Engineer: The target is a putative bacteriophage protein from Serratia: MSMSNIQLKLKRRCDFADMFVAGAFSKVVATKNDKGRWQLFGLSTAGNMAVFVEKARGDVREWSGLDYLAKFCANIGIEKWEVHARIK

The starting antibody Fv, with heavy (H:) and light (L:) chains each numbered sequentially, is: VH: EVQLLESGGGLVQPGGSLRLSCAASGFTSDNAIESWVRQAPGKGLEWVSTISLGGGSTYDAESVKGRFTISRDNSKNTLYLQMNSLRAEDTAVYYCAKFDVIAYLTGSYKEGIPWGQGTLVTVSS VL: QSALTQPRSVSGSPGQSVTISCTGTRSDIGGHNGLSWYQQHPGKAPKVIIYDVSERPSGVPDRFSGSKSGNTASLTISGLQAEDEADYYCSANEDGKMLFGGGTKVTVL

Backbone model:
Amino acid sequence: MSMSNIQLKLKRRCDFADMFVAGAFSKVVATKNDKGRWQLFGLSTAGNMAVFVEKARGDVREWSGLDYLAKFCANIGIEKWEVHARIK
Amino acid sequence: EVQLLESGGGLVQPGGSLRLSCAASGFTSDNAIESWVRQAPGKGLEWVSTISLGGGSTYDAESVKGRFTISRDNSKNTLYLQMNSLRAEDTAVYYCAKFDVIAYLTGSYKEGIPWGQGTLVTVSS
Amino acid sequence: QSALTQPRSVSGSPGQSVTISCTGTRSDIGGHNGLSWYQQHPGKAPKVIIYDVSERPSGVPDRFSGSKSGNTASLTISGLQAEDEADYYCSANEDGKMLFGGGTKVTVL
Repeated sequence: MSMSNIQLKLKRRCDFADMFVAGAFSKVVATKNDKGRWQLFGLSTAGNMAVFVEKARGDVREWSGLDYLAKFCANIGIEKWEVHARIK
Repeated sequence: EVQLLESGGGLVQPGGSLRLSCAASGFTSDNAIESWVRQAPGKGLEWVSTISLGGGSTYDAESVKGRFTISRDNSKNTLYLQMNSLRAEDTAVYYCAKFDVIAYLTGSYKEGIPWGQGTLVTVSS
Repeated sequence: QSALTQPRSVSGSPGQSVTISCTGTRSDIGGHNGLSWYQQHPGKAPKVIIYDVSERPSGVPDRFSGSKSGNTASLTISGLQAEDEADYYCSANEDGKMLFGGGTKVTVL
């Protein structure tokens, strides 16, 4: 596959949670950015869209540790998610 | 390193059927969008079919719609192309291509997955 | 209509630069960044040399560069070498379909 347009979207907690409950994501993935902070995204079932959790100002929400991220996931009802520790 | 191996090609008469397979050595992820691309002798690359991550959607080129079916077996991480009602114009080398979406999104996408050498399908009476 | 438009051939002398154009529409090239270039030597499988308009996979020399303006993408090979003689294809995605250009033969004089 030489080409896939992956659209990036930002959704605040409630909208992200609503999308998860609606079955919009095939995977929920935690990844570490170049600042060493964690971000969380849901990958759409078609694989052509990734939805990142947004903080209030339109920036991607960051967590300083996986314990905090796990608490966030549990509060939404996300019981299975992947951790990809590799960074750009 | 990941290598793709296409198989299942061969000589078949018009109207016949074949099933192509694409296996990956060293590839353990089911995080790919996957396609079949073919190349008739002396011609350019032509897209055939694509299956989305998770298998929820498939897309077929108009020239093969209704005759070819892309599928995958997630437990074996193997891609298939079922080809029915074969015609002379389907003669080509068939390649599989895989795009690892998670590696791309997480910044691990430093190398594309190399295409294999393909599998030749010859449709001739 | 599906084909992206590429010149049939381009040529250059060793050390020179050549540029291959790939023209489509807003729906396949102009409005998206999922554009790739493949290199294919005779008898070999195609190899991705550019993805996302301008990104090089590991192992691809930096003399290969990609860009886009409007509905036209370009592949530039600077410092042309004999091994760059090959066919080159652009590829874009439109509505879940992969589109390929017709290919451009690069000849090194």

Analyst: All structures and binding outcomes here are computed predictions, not measurements.

Engineer: How is predicted binding affected by H:aspartate 30 to glutamate, H:phenylalanine 99 to isoleucine, H:valine 101 to alanine and L:asparagine 33 to tyrosine?

Analyst: Very negatively, with no reliable pose. Originally, H:Asp30 forms a salt bridge with target Lys27, while H:Phe99 and H:Val101 in CDR-H3 both meet target Ile6. Shrinking those two may remove hydrophobic packing, but no substitution is isolated.

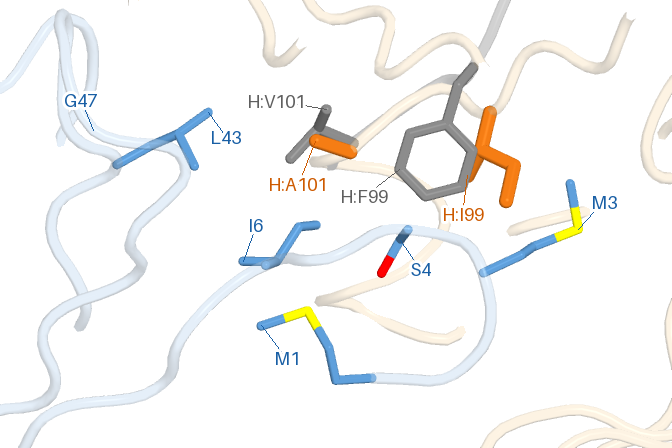
H:Phe99 to Ile and H:Val101 to Ala near target Met1, Ile6 and Leu43, with old side chains gray, new ones orange and target residues blue. Dashes in these pictures mark polar contacts in a single prediction; the discussion ignores those that don't recur across predictions.

Engineer: Do H:leucine 53 to isoleucine, H:alanine 97 to valine, H:phenylalanine 99 to leucine and H:tyrosine 104 to glutamate tighten or loosen the modelled complex?

Analyst: They loosen it greatly, leaving placement uncertain. H:Leu53 originally rests on target Leu43 and Gly47, H:Ala97 and H:Phe99 on Met1, and H:Tyr104 on Ile6. Losing two aromatics and adding charge there could be costly.

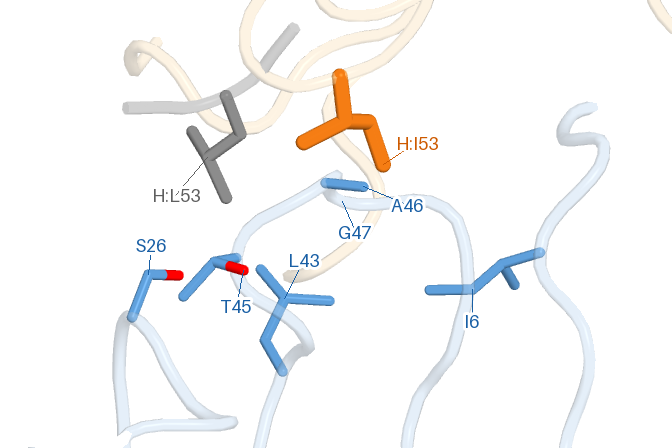
H:Leu53 to Ile near target Leu43, Ala46 and Gly47.

Engineer: Do H:serine 35 to arginine, H:leucine 53 to arginine, H:tyrosine 104 to glutamate and H:leucine 105 to aspartate undermine the reference, our best design so far?

Analyst: Yes, severely; no dependable complex is predicted. All four introduce charge, probably unwelcome against nonpolar surfaces such as target Phe41 and Ala50, where H:Leu105 sits.

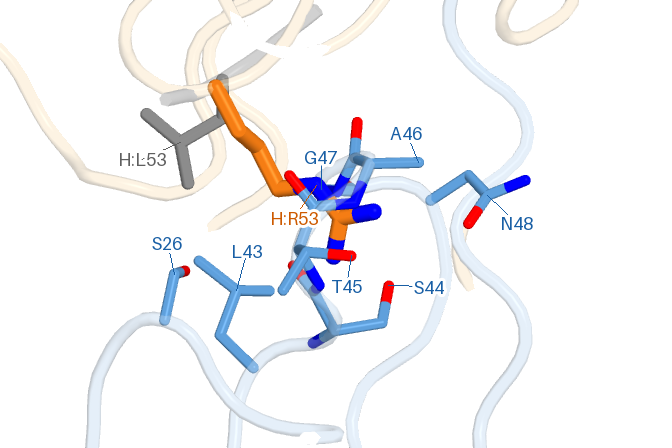
H:Leu53 to Arg, overlaid on the earlier pose, near target Leu43 and Gly47.

Engineer: How does predicted binding respond to H:phenylalanine 99 to methionine, H:isoleucine 102 to threonine, L:glycine 34 to glutamate and L:serine 36 to alanine?

Analyst: Very badly, without a credible pose. Threonine brings polarity where H:Ile102 covers target Phe41, Leu43 and His84. Alanine lacks the hydroxyl that L:Ser36 offers target Ser2's backbone. Either might contribute.

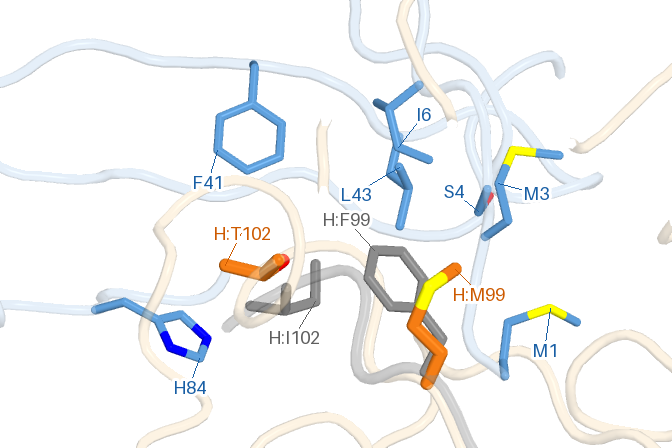
H:Ile102 to Thr and H:Phe99 to Met, overlaid on the earlier pose, near target Ile6, Phe41 and His84.

Engineer: Does H:phenylalanine 99 to methionine alone tighten or loosen the modelled complex?

Analyst: It loosens it, and the pose is unresolved. The ring spans target Met1, Ser4 and Ile6, and I infer that a flexible chain supports this N-terminal stretch less well.

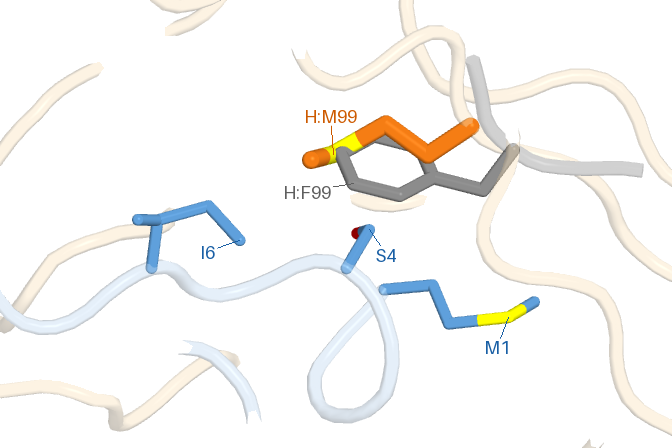
H:Phe99 to Met beside target Met1, Ser4 and Ile6.

Engineer: Does L:alanine 92 to tryptophan undermine the reference?

Analyst: Yes, predicted binding weakens. This CDR-L3 alanine only grazes target Met3, and tryptophan finds no lasting partner. H:Ser52 gains a hydrogen bond to target Ala46's backbone, but H:Phe99 loses Ile6, suggesting the bulk disturbs nearby packing.

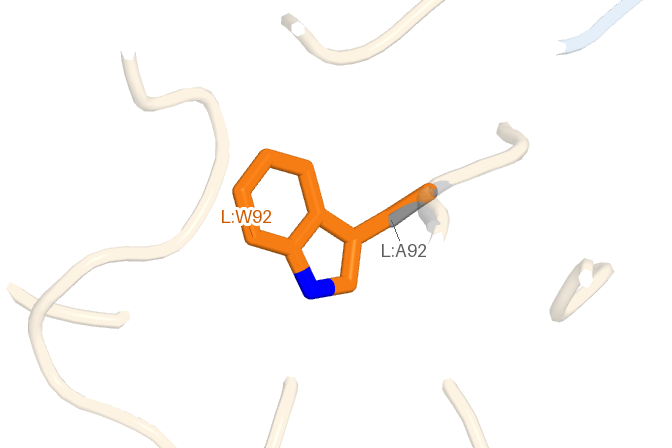
L:Ala92 to Trp, with the old binder overlaid on the new pose and no target residue close enough to draw.

Engineer: How is predicted binding affected by H:isoleucine 102 to leucine?

Analyst: Positively, so this becomes the reference. The side chain keeps target His84 and trades Phe41 and Leu43 for Val29. Elsewhere, H:Leu53's backbone gains a hydrogen bond to target Asn48, though H:Phe99 loses Met1. Leucine branches farther from the backbone, which may suit these target strands better.

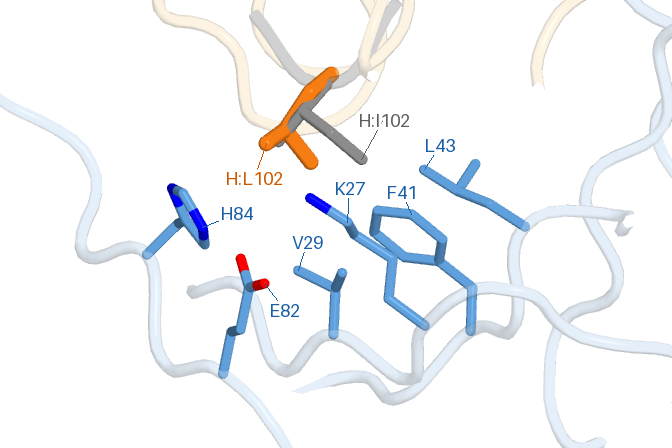
H:Ile102 to Leu among target Val29, Phe41, Leu43 and His84.

Engineer: Does L:glycine 96 to phenylalanine tighten or loosen the modelled complex?

Analyst: It loosens it. Glycine has no stable contact, while the ring reaches target Ala46 and Asn48. However, the pose moves, H:Asn31 loses its hydrogen bond to target Lys27, and H:Ile33 leaves Asn48. In this setting, the rearrangement apparently outweighs the new packing.

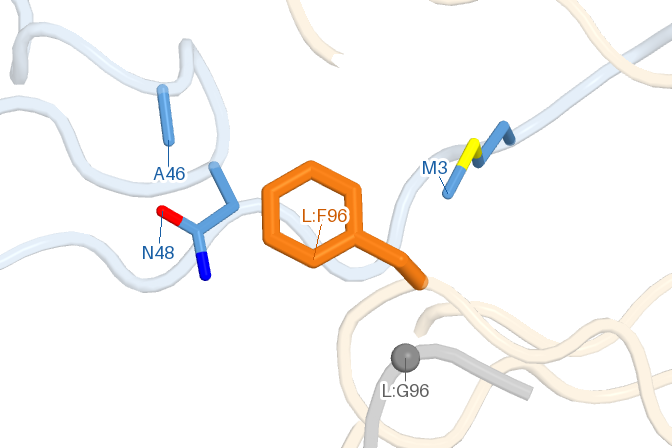
L:Gly96 to Phe near target Met3, Ala46 and Asn48.

Engineer: Do H:tyrosine 104 to phenylalanine, H:glycine 112 to arginine, L:leucine 35 to phenylalanine and L:asparagine 93 to isoleucine undermine the reference?

Analyst: Yes, badly, and the predicted pose is unreliable. L:Asn93 lies against target Asn5 in the reference, and the others brush the same N-terminal stretch. Added bulk may crowd it, but the cause is unclear.

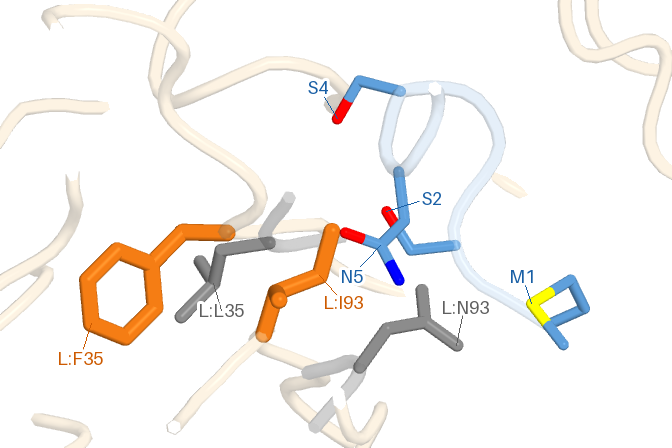
L:Asn93 to Ile and L:Leu35 to Phe, overlaid on the earlier pose, near target Ser2, Ser4 and Asn5.

Engineer: How is predicted binding affected by H:glycine 54 to aspartate?

Analyst: Negatively. This CDR-H2 glycine skims target Ser44 and Thr45. Aspartate settles against Thr45, but the hydrogen bonds from H:Asn31 to target Lys27 and from H:Leu53 to Asn48 disappear, perhaps too high a price here.

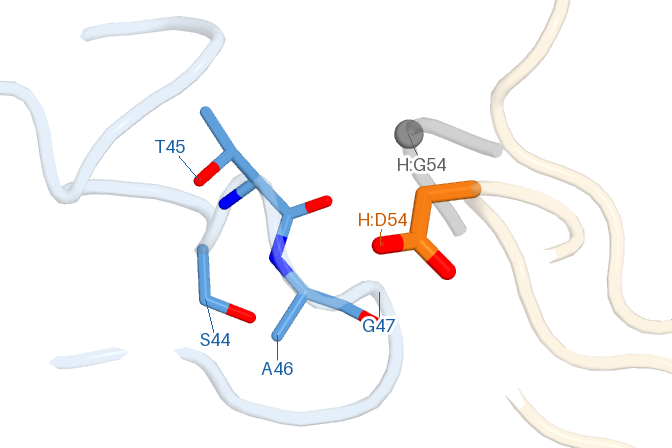
H:Gly54 to Asp beside target Ser44 and Thr45.

Engineer: Do H:leucine 53 to isoleucine, H:glycine 54 to aspartate, H:serine 57 to threonine and L:glycine 96 to phenylalanine together tighten or loosen the modelled complex?

Analyst: They tighten it, and all four enter the reference. H:Ile53 trades target Leu43 and Asn48 for packing on Ala46 and Gly47, plus a backbone-to-backbone hydrogen bond with Ala46. H:Asp54 meets target Thr45, L:Phe96 covers Met3 and Asn48, and H:Thr57 makes no consistent contact. H:Asn31 keeps its bond to target Lys27, which breaks when H:Asp54 or L:Phe96 comes alone. The combination seems to fit this target loop, though no single substitution earns the credit.

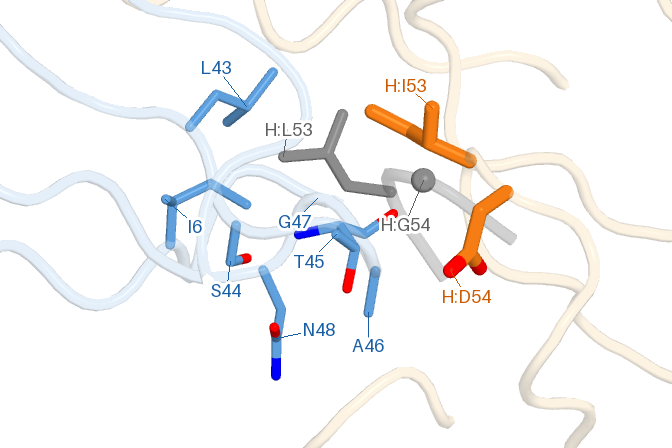
H:Leu53 to Ile and H:Gly54 to Asp along target Thr45, Ala46, Gly47 and Asn48.

Engineer: Do H:asparagine 31 to aspartate, H:isoleucine 53 to valine, H:alanine 103 to lysine and L:histidine 32 to aspartate undermine the reference?

Analyst: Yes, predicted binding drops. H:Asp31 turns the hydrogen bond with target Lys27 into a salt bridge, H:Val53 retains isoleucine's contacts, and H:Lys103 stays unengaged. L:Asp32 exchanges packing on target Asn5 for a backbone hydrogen bond to Ser2, while L:Asn93 loses Met3. These contacts don't clearly explain the decline.

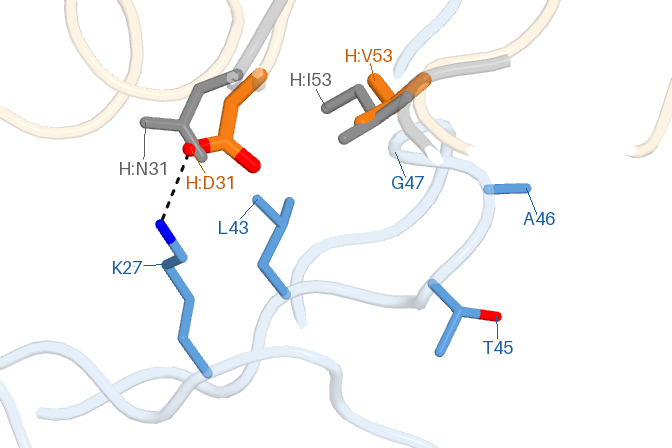
H:Ile53 to Val and H:Asn31 to Asp near target Lys27, Ala46 and Gly47.

Engineer: How does predicted binding respond to H:aspartate 54 to arginine, L:glycine 34 to arginine, L:tyrosine 51 to phenylalanine and L:phenylalanine 96 to tyrosine?

Analyst: Very poorly, with no trustworthy pose. Long, charged arginines may fit badly beside target Thr45 and Ser4, and tyrosine adds a hydroxyl to the ring covering Met3. Their effects can't be separated.

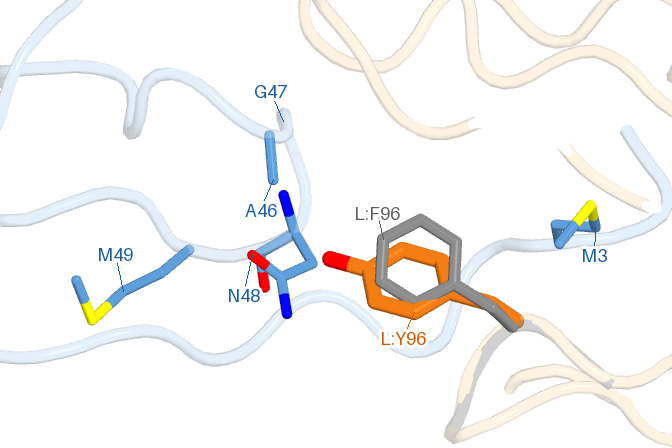
L:Phe96 to Tyr, overlaid on the earlier pose, near target Met3 and Asn48.

Engineer: Does H:serine 52 to arginine tighten or loosen the modelled complex?

Analyst: It loosens it sharply. Arginine touches target Ala46 as serine does, but H:Ile53 loses its backbone bond there, H:Asp54 leaves Thr45 and H:Thr106 leaves Phe41. The larger side chain probably pries CDR-H2 from the target loop, despite some new CDR-H3 packing.

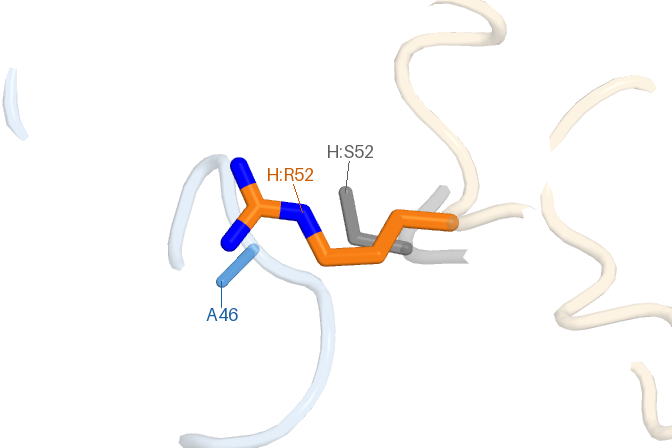
H:Ser52 to Arg beside target Ala46.

Engineer: Do H:isoleucine 53 to phenylalanine, H:valine 101 to leucine, H:threonine 106 to isoleucine and L:asparagine 93 to methionine undermine the reference?

Analyst: Yes, predicted binding weakens. H:Phe53 keeps the bond to target Ala46, H:Leu101 extends from Ile6 to Leu43 and neighbouring residues, and L:Met93 trades Ser2 and Met3 for Ser4 and Asn5. But H:Ile106 gives up target Thr31 and Phe41, keeping only His84, and H:Leu105 loses Ala50. Those losses may outweigh the broader contact.

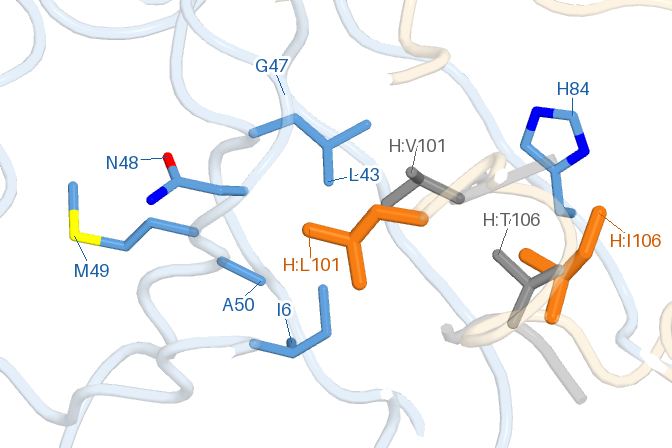
H:Val101 to Leu and H:Thr106 to Ile near target Ile6, Leu43, Ala50 and His84.

Engineer: Which design is best overall?

Analyst: The one carrying H:Ile53, H:Asp54, H:Thr57, H:Leu102 and L:Phe96. It is predicted to bind far better than the start, with moderate confidence in its interface: VH: EVQLLESGGGLVQPGGSLRLSCAASGFTSDNAIESWVRQAPGKGLEWVSTISIDGGTTYDAESVKGRFTISRDNSKNTLYLQMNSLRAEDTAVYYCAKFDVLAYLTGSYKEGIPWGQGTLVTVSS VL: QSALTQPRSVSGSPGQSVTISCTGTRSDIGGHNGLSWYQQHPGKAPKVIIYDVSERPSGVPDRFSGSKSGNTASLTISGLQAEDEADYYCSANEDFKMLFGGGTKVTVL

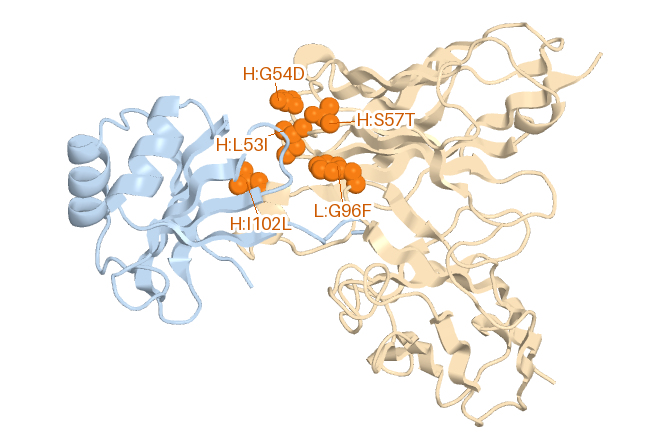
The whole final complex, with the target pale blue, the binder pale orange and side chains differing from the start as orange spheres.

Engineer: What does this target want from a binder?

Analyst: The predictions favor aromatic cover for its N-terminal stretch, with H:Phe99 across target Met1, Met3, Ser4 and Ile6, supported by H:Val101. The strands bearing target Val29, Thr31, Phe41, Ala50 and His84 suit medium-sized, uncharged side chains: H:Leu102, H:Leu105 and H:Thr106. The target loop from Thr45 to Asn48 suits a small H:Ser52, with H:Ile53, H:Asp54 and L:Phe96 as a set. H:Asn31 supplies a polar partner for target Lys27.

They disfavor replacing the H:Phe99 ring, adding bulk at H:Ser52 or L:Ala92 and, less certainly, putting charge against the hydrophobic patches. A new contact appears worthwhile only when the surrounding interface accommodates it.